The target is a MAPEG family protein from Myriangiales: MAPNLAILSIPAYWLLSLAPHSYALTIASGGSISKFDNRNPRSSTYIDALRKRLSPSDFARYERAEAAHRNGFENLPLYAAAVFAGLLADGVGKGGLVTGNATGESLRKFIYSFFAVRATYNLVYIATADNKKTWIRSALYFLGVGLCIGEFVRAAKVLGD

The starting binder is a 122-residue nanobody (VHH): DVQLVESGGGLVQPGGSLRLSCAASGFTDDIIFVGWFRQAPGKEREFIGAIIWFNGVPFYAVSEKGRFTISRDNSKNTLYLQMNSLRPEDTAVYYCAAIEAIPSLGLPGFYWGQGTLVTVSS

Co-folded model of the target and the binder:
Amino acid sequence: MAPNLAILSIPAYWLLSLAPHSYALTIASGGSISKFDNRNPRSSTYIDALRKRLSPSDFARYERAEAAHRNGFENLPLYAAAVFAGLLADGVGKGGLVTGNATGESLRKFIYSFFAVRATYNLVYIATADNKKTWIRSALYFLGVGLCIGEFVRAAKVLGD
Amino acid sequence: DVQLVESGGGLVQPGGSLRLSCAASGFTDDIIFVGWFRQAPGKEREFIGAIIWFNGVPFYAVSEKGRFTISRDNSKNTLYLQMNSLRPEDTAVYYCAAIEAIPSLGLPGFYWGQGTLVTVSS
């Protein structure tokens, strides 16, 4: 029996959103000493030490990786709800929720497209130091949210009948 | 190959309306969005909104809420941008874009039209 890939995509997105944090820790731990200096988040603390130890470009990249991480986690509830809405919609006329691998094509396209957009968002966010290119990051953010809204619209139409 | 041709730009007075068109052809199954951007002189390109290609649902950047409407005519493969209550700050080159997933690099591919100029002036 193969697991339901739509359900598994939710923890997979969590991992995708965690990846920028892991990268940020790699940048921070490249100096190694901060790993053993487990400071509490106070006004004078860990970030100030990182800024002093890392080059300006490395610190800026660390900050962008952490921002991409937080942005990904902020979208997790919306994505997860959209997946469940899609599963409910695909279950209409089948006695309830969809089980097994009976996931419809629209939901699969939503999931694939969302991962493509969000993976690209993480890469662009981390790589973009140039203010002239921030529009790409903003566009990718709206595209990801738009995909989730689109799945809610589909589910609302199906479940309203 | 993907082709996008914008039309409908021109000079309009403040408070007026304008409808832009984007004739699209050559789309693949990998097209995720088709939408509108604009770029005023000396500013970076700005996302306006898009339609999710596989389900037809439009969505908009928050800043454009209420004045602009995006729609699609499937029989003509044409995307529209209806702009109402136009203001001088809406003066820009408006671009149609198609966006696809490019799995080999993890980067979405952007296909651009040549742009159409909208000028809002008394």
């Amino acid at each position: 029996m193969a697991p339901n890939l739509a359900i598994l995509s939710i923890p997979a997105y969590w991992l995708l959103s965690l990846a920028p944090h892991s990268y940020a820790l790699t940048i921070a731990s490249g100096g190694s000493i901060s790993k053993f200096d487990n400071r509490n988040p106070r006004s004078s603390t860990y970030i100030d030490a990182l800024r002093k130890r890392l080059s300006p470009s490395d610190f800026a990249r660390y900050e962008r990786a952490e921002a991409a991480h937080r942005n990904g986690f902020e979208n997790l509830p919306l994505y997860a709800a959209a997946v469940f809405a899609g599963l409910l919609a695909d279950g209409v006329g089948k006695g309830g929720l969809v089980t097994g691998n009976a996931t419809g094509e629209s939901l699969r396209k939503f999931i694939y497209s969302f991962f493509a957009v969000r993976a690209t968002y993480n890469l662009v966010y981390i790589a973009t130091a140039d203010n002239k290119k921030t529009w790409i990051r903003s566009a990718l953010y709206f595209l990801g949210v738009g995909l989730c809204i689109g799945e809610f619209v589909r589910a609302a139409k199906v479940l309203g009948d | 190959d993907v082709q996008l041709v914008e039309s409908g730009g021109g000079l309009v007075q403040p408070g007026g309306s304008l409808r832009l068109s984007c004739a699209a052809s050559g789309f693949t199954d990998d097209i995720i969005f088709v939408g509108w951007f604009r770029q005023a002189p000396g500013k970076e390109r700005e996302f306006i909104g898009a339609i999710i290609w596989f389900n037809g649902v439009p969505f908009y950047a928050v800043s454009e809420k209420g004045r602009f409407t995006i729609s699609r005519d499937n029989s003509k493969n044409t995307l529209y941008l209806q702009m109402n209550s136009l203001r001088p700050e809406d003066t820009a080159v408006y671009y149609c874009a198609a966006i696809e997933a490019i799995p080999s690099l993890g980067l979405p591919g952007f296909y651009w039209g040549q742009g159409t100029l909208v000028t809002v002036s008394s």

Residues are numbered sequentially along each chain, not by an antibody scheme. The site is a largely hydrophobic, mostly helical surface, running roughly from target K109 to T120 and from W135 to V153. The nanobody meets it with all three CDR loops and with framework residues, which gather around target W135, A139 and F142. Nothing here is measured: the structures are predictions, and each effect on binding is a computed judgment of the modelled interface.

Each step makes a mutation in the current lead, the best binder so far.

## Step 1: F54I

Binder F54, in CDR2, rests against target K109, F110 and L147. With isoleucine in its place, predicted affinity falls sharply. The variant has no reliable pose, so its contacts cannot be read, but a smaller, branched side chain probably cannot cover the surface that the ring does.

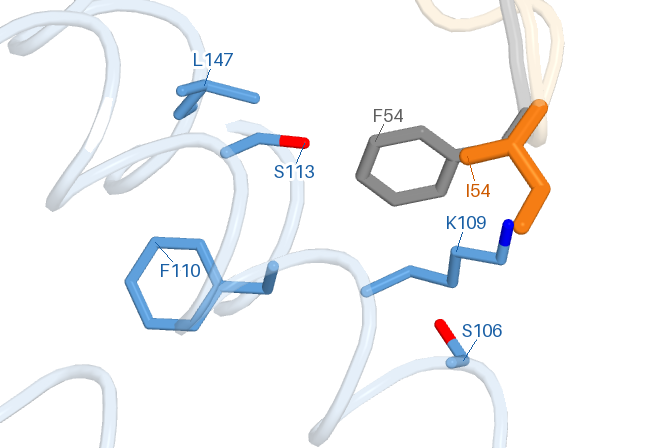
F54I, with the old side chain in gray, the new one in orange, and target residues including K109, F110 and L147 in blue. Only one of the repeated predictions is pictured each time, with dashes for its possible hydrogen bonds; the description keeps to bonds found in a majority of the models.

## Step 2: F54L

Leucine now replaces the same ring beside target K109, F110 and L147. This is computed to be strongly unfavorable, and the binder cannot be placed with confidence. Since both aliphatic shapes fail, hydrophobicity alone seems insufficient here.

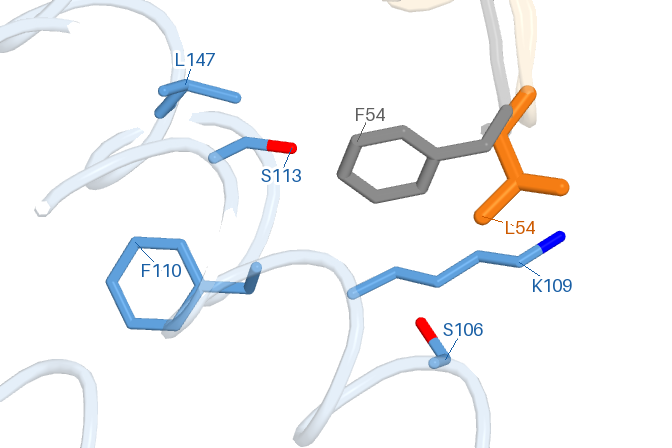
F54L laid onto the earlier design's pose, near target K109, F110 and L147.

## Step 3: F33Q

In CDR1, binder F33 lies against target L143 and L147. Changing it to glutamine leaves predicted affinity far lower. No dependable pose emerges; a polar amide is likely a poor partner for leucine side chains, which offer it no hydrogen bonds.

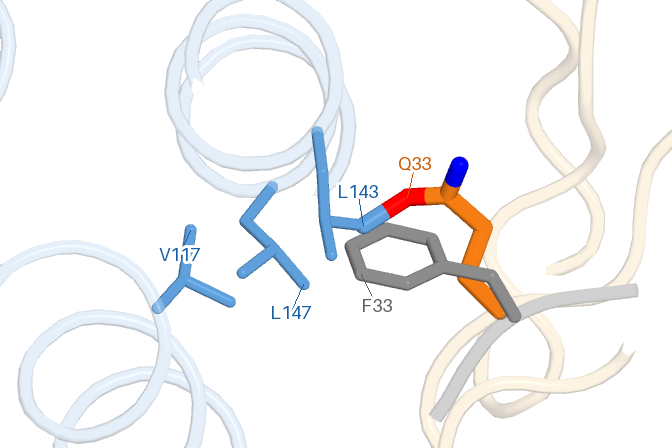
F33Q beside target V117, L143 and L147.

## Step 4: F59H

Histidine replaces binder F59, a CDR2 residue that covers target F142, L143 and G146. Predicted affinity falls steeply, and the starting design remains the current lead. The pose is too uncertain to interpret, though a smaller, more polar ring plausibly suits this nonpolar patch poorly.

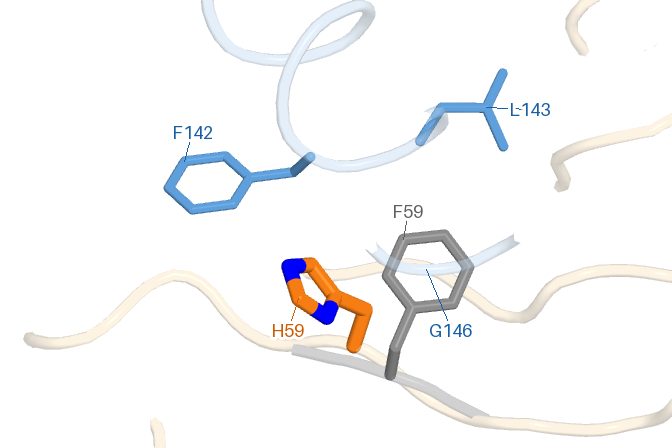
F59H with target F142, L143 and G146.

## Step 5: F54W

Binder F54, which touches target K109, F110 and L147, becomes tryptophan. Predicted affinity rises, and this variant becomes the current lead.

W54 keeps those partners and also reaches target S113. The broader ring system probably fills more of the space between the helices. That appears to outweigh losses nearby, where binder I52 lets go of target G146 and binder F59 of target F142.

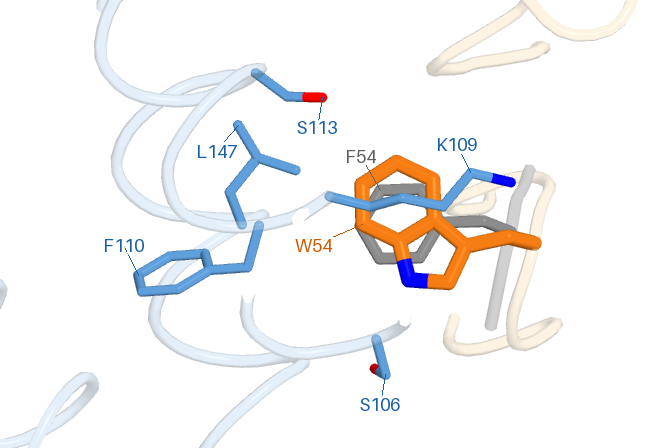
F54W among target K109, F110, S113 and L147.

## Step 6: F33R

Arginine takes the place of binder F33 against target L143 and L147. The mutation is computed to be highly unfavorable and is dropped. There is no trustworthy pose, but burying a charge among leucines would be expected to cost a great deal.

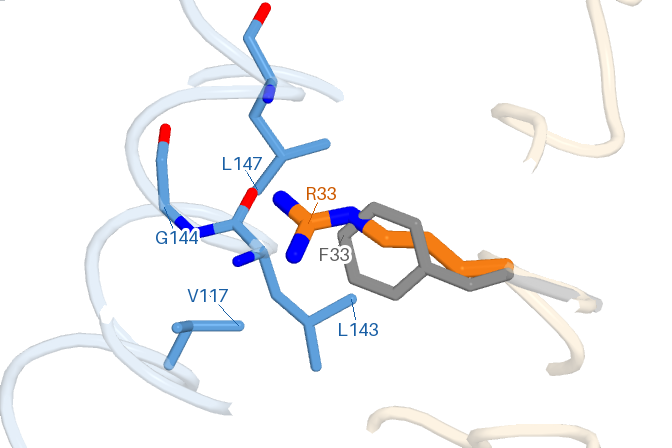
F33R superimposed on the earlier design's pose, with target V117, L143 and L147.

## Step 7: F33W

Binder F33, the neighbor of target L143 and L147, is enlarged to tryptophan. Predicted affinity is much lower than for the current lead, and no convincing pose is found. Because tryptophan is still aromatic, size or shape is the likely problem. What helps at one phenylalanine need not transfer to another.

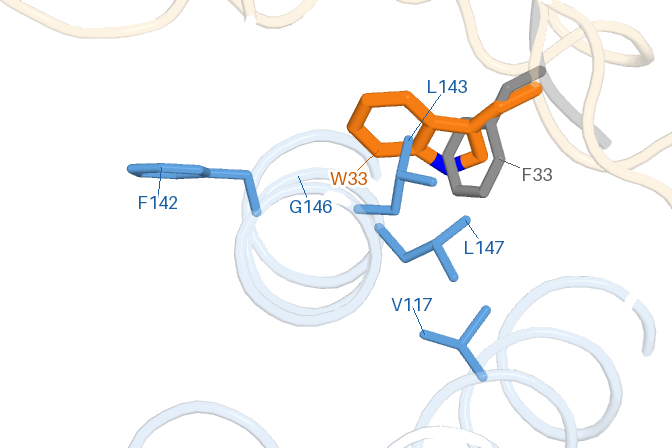
F33W near target V117, F142, L143 and L147.

## Step 8: I32L

In CDR1, binder I32 touches target S113 and is changed to its isomer, leucine. This is computed to be favorable, so the current lead now carries I32L+F54W.

L32 still touches target S113, while over in CDR3, binder P108 gains contact with target A116. The different branching may let the binder settle a little differently, but the contacts at position 32 do not explain the gain.

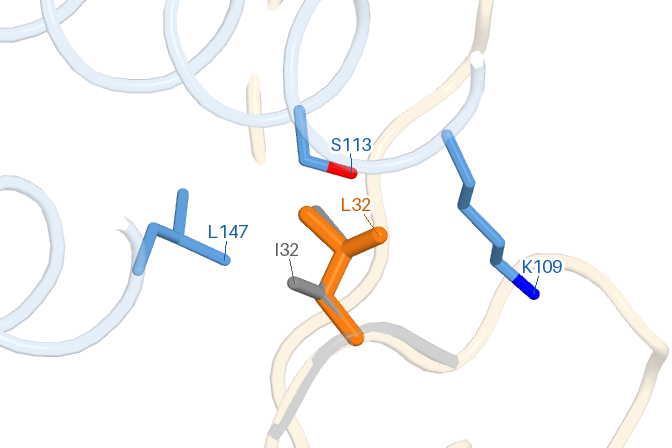
I32L with target K109, S113 and L147.

## Step 9: W54H

Binder W54 spans target K109, F110, S113 and L147. When it becomes histidine, predicted affinity falls a long way, so tryptophan stays. H54 loses that packing and only grazes target S106. Its ring is probably too small and polar to bridge the helices.

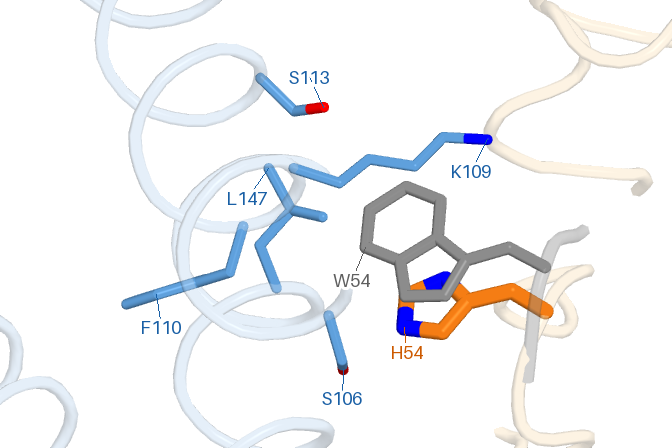
W54H alongside target S106, K109, F110, S113 and L147.

## Step 10: P108V

Valine replaces binder P108, which sits in CDR3 against target A116, V117 and T120. Predicted affinity is higher, and the mutation joins the current lead.

V108 retains those contacts and adds a backbone hydrogen bond to target T120, while binder L107 gains contact with target A119. Proline has no backbone NH and restricts a loop's shape. Valine frees that group while remaining compact and nonpolar, which may explain the benefit.

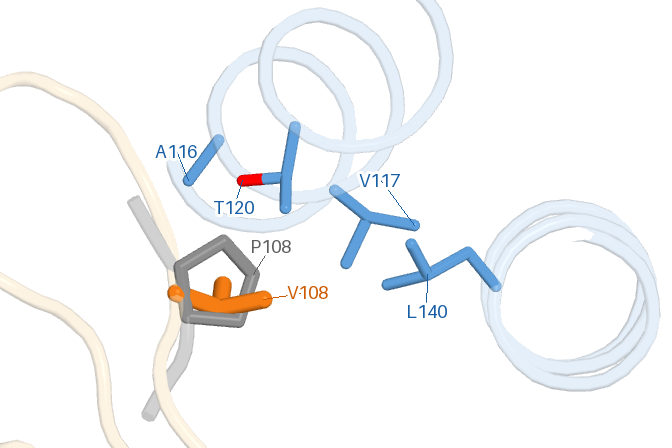
P108V beside target A116, V117, T120 and L140.

## Step 11: L32I

Binder L32, in contact with target S113, returns to isoleucine. Predicted affinity is about the same, and the current lead keeps leucine.

I32 still meets target S113. Elsewhere, binder F110 gains contact with target L143, and binder D29 loses a backbone hydrogen bond to target K109. These changes may offset each other. Read alongside step 8, this suggests that leucine's advantage depends on the rest of the binder.

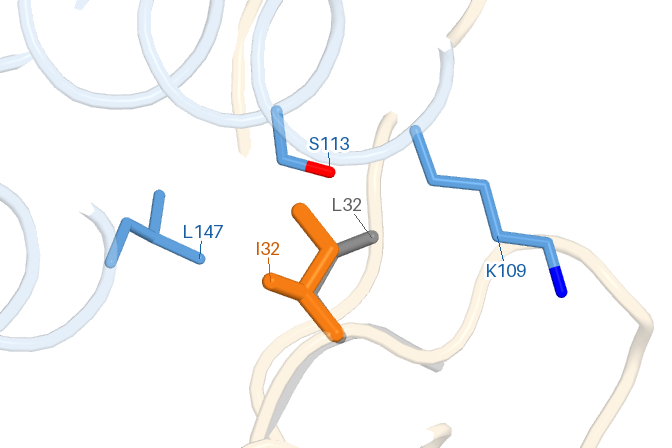
L32I near target K109, S113 and L147.

## Step 12: W54Y

Tyrosine is substituted for binder W54, which lies across target K109, F110, S113 and L147. Predicted affinity holds roughly level, and W54 is retained.

Y54 leans on target K109 and forms a hydrogen bond to the backbone of target F110. Hydrogen bonds from binder D29 to target K109 and from binder E44 to target T134 are lost. The new bond may make up for these losses and the reduced packing, giving a large aromatic residue another way to serve here.

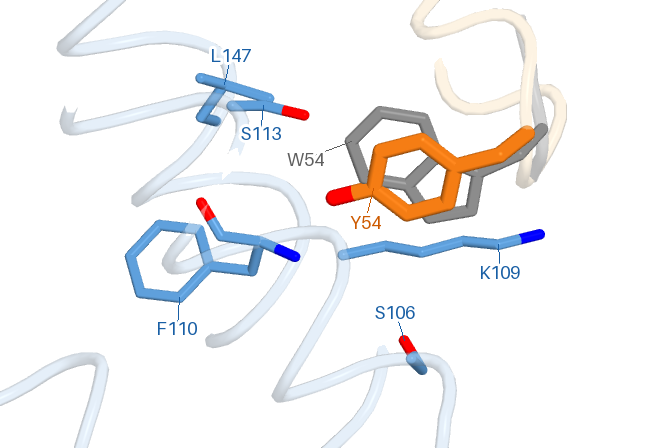
W54Y with target K109, F110, S113 and L147.

## Step 13: F33T

In the current lead, binder F33 contacts target V117 as well as L143 and L147. Replacing it with threonine is computed to be very unfavorable.

The pose shifts, leaving T33 only brushing target L16 and L123. Binder E44 loses its hold on target T134 and W135, and binder F47 parts from target L143. These losses in the framework suggest that F33 helps seat the whole nanobody.

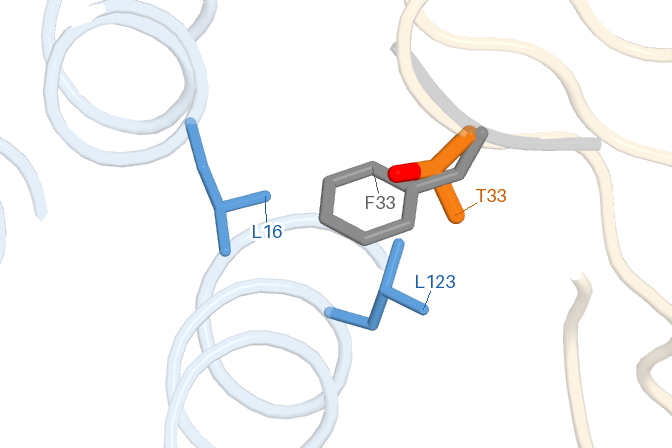
F33T with the old binder laid onto the new pose, showing target L16 and L123.

## Step 14: I102L

Binder I102, in CDR3, makes only glancing contact with target Y112. With leucine there, predicted affinity is essentially unchanged, and the current lead stands. L102 has no consistent target partner, so the position probably contributes little to the interface.

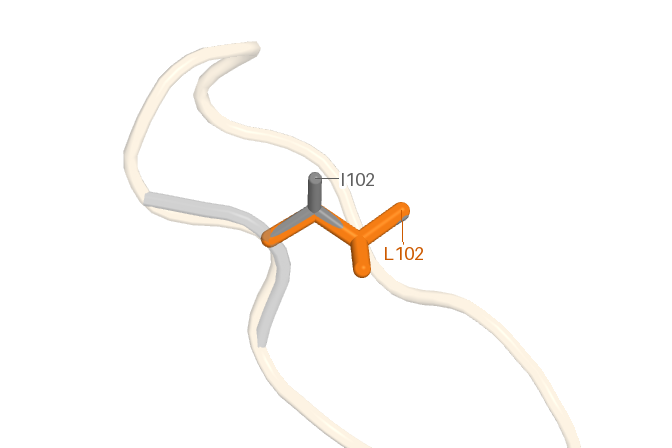
I102L, with no target residue close enough to be drawn.

## Step 15: G106R

Arginine replaces binder G106, a CDR3 residue that skims target F115, A116 and A119. The mutation is computed to be about neutral and is not carried forward. R106 lightly touches the same residues, plus target Y112. Its long, charged side chain can presumably stay exposed, at little cost or benefit.

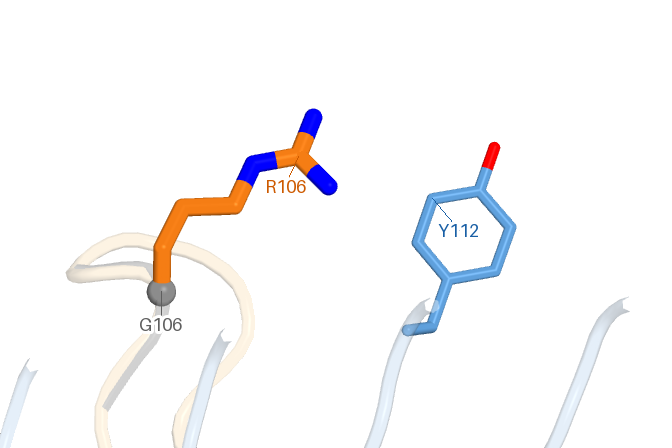
G106R next to target Y112.

## Step 16: A101F

Binder A101, in CDR3, sits against target Y112 and is changed to phenylalanine. Predicted affinity hardly moves, so alanine remains. F101 contacts both Y112 and A116 on the target, but binder D29 loses its backbone hydrogen bond to target K109. The added packing may simply be traded against that loss.

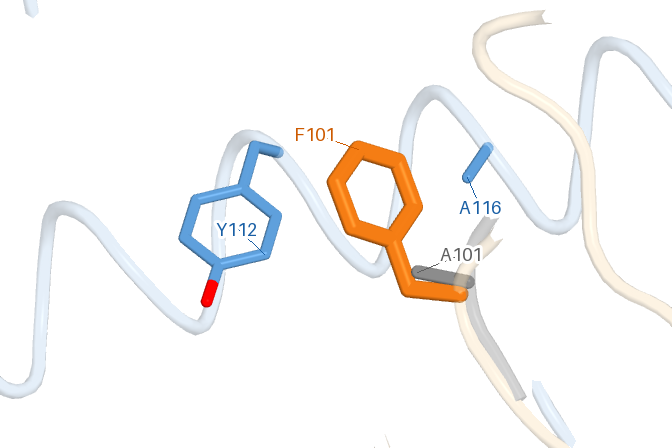
A101F beside target Y112 and A116.

## The resulting design

The best design overall carries I32L+F54W+P108V: DVQLVESGGGLVQPGGSLRLSCAASGFTDDILFVGWFRQAPGKEREFIGAIIWWNGVPFYAVSEKGRFTISRDNSKNTLYLQMNSLRPEDTAVYYCAAIEAIPSLGLVGFYWGQGTLVTVSS

Its predicted affinity is far higher than that of the starting design, and its interface is modelled with confidence.

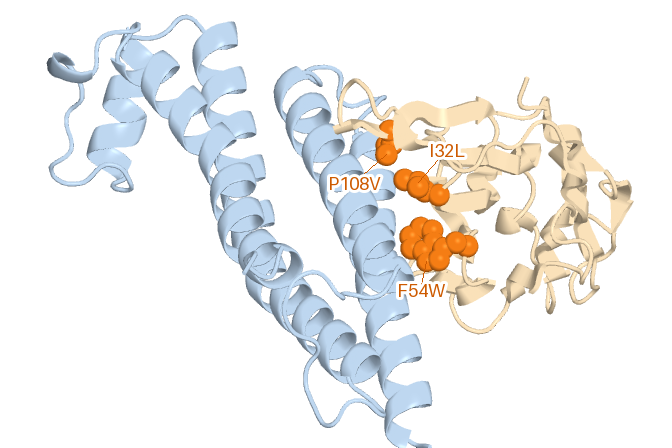
The whole final complex, with the target in pale blue, the binder in pale orange and the side chains that differ from the start as orange spheres.

## What this target wants

The predictions favor well-fitted aromatic side chains on the target's hydrophobic helices. At binder position 33, facing target V117, L143 and L147, phenylalanine far outperforms every replacement tried. Position 54 prefers a large aromatic residue beside target K109 and F110: tryptophan improves on phenylalanine, and tyrosine does about as well as tryptophan. At position 59, over target L143 and G146, phenylalanine is strongly preferred to histidine.

In CDR3, the predictions favor valine over proline at 108, where it combines nonpolar packing with a backbone hydrogen bond to target T120. In CDR1, leucine at 32 matches or beats isoleucine, depending on context. Binder positions 101, 102 and 106 tolerate the mutations tried without gaining from them. Framework residues F37, E44, R45, F47 and W112 cover the region from target T134 to L143 in the model, although no step tests them.

The choices to avoid, by these predictions, are polar, charged or oversized side chains at binder position 33, aliphatic residues or histidine at 54, and histidine at 59.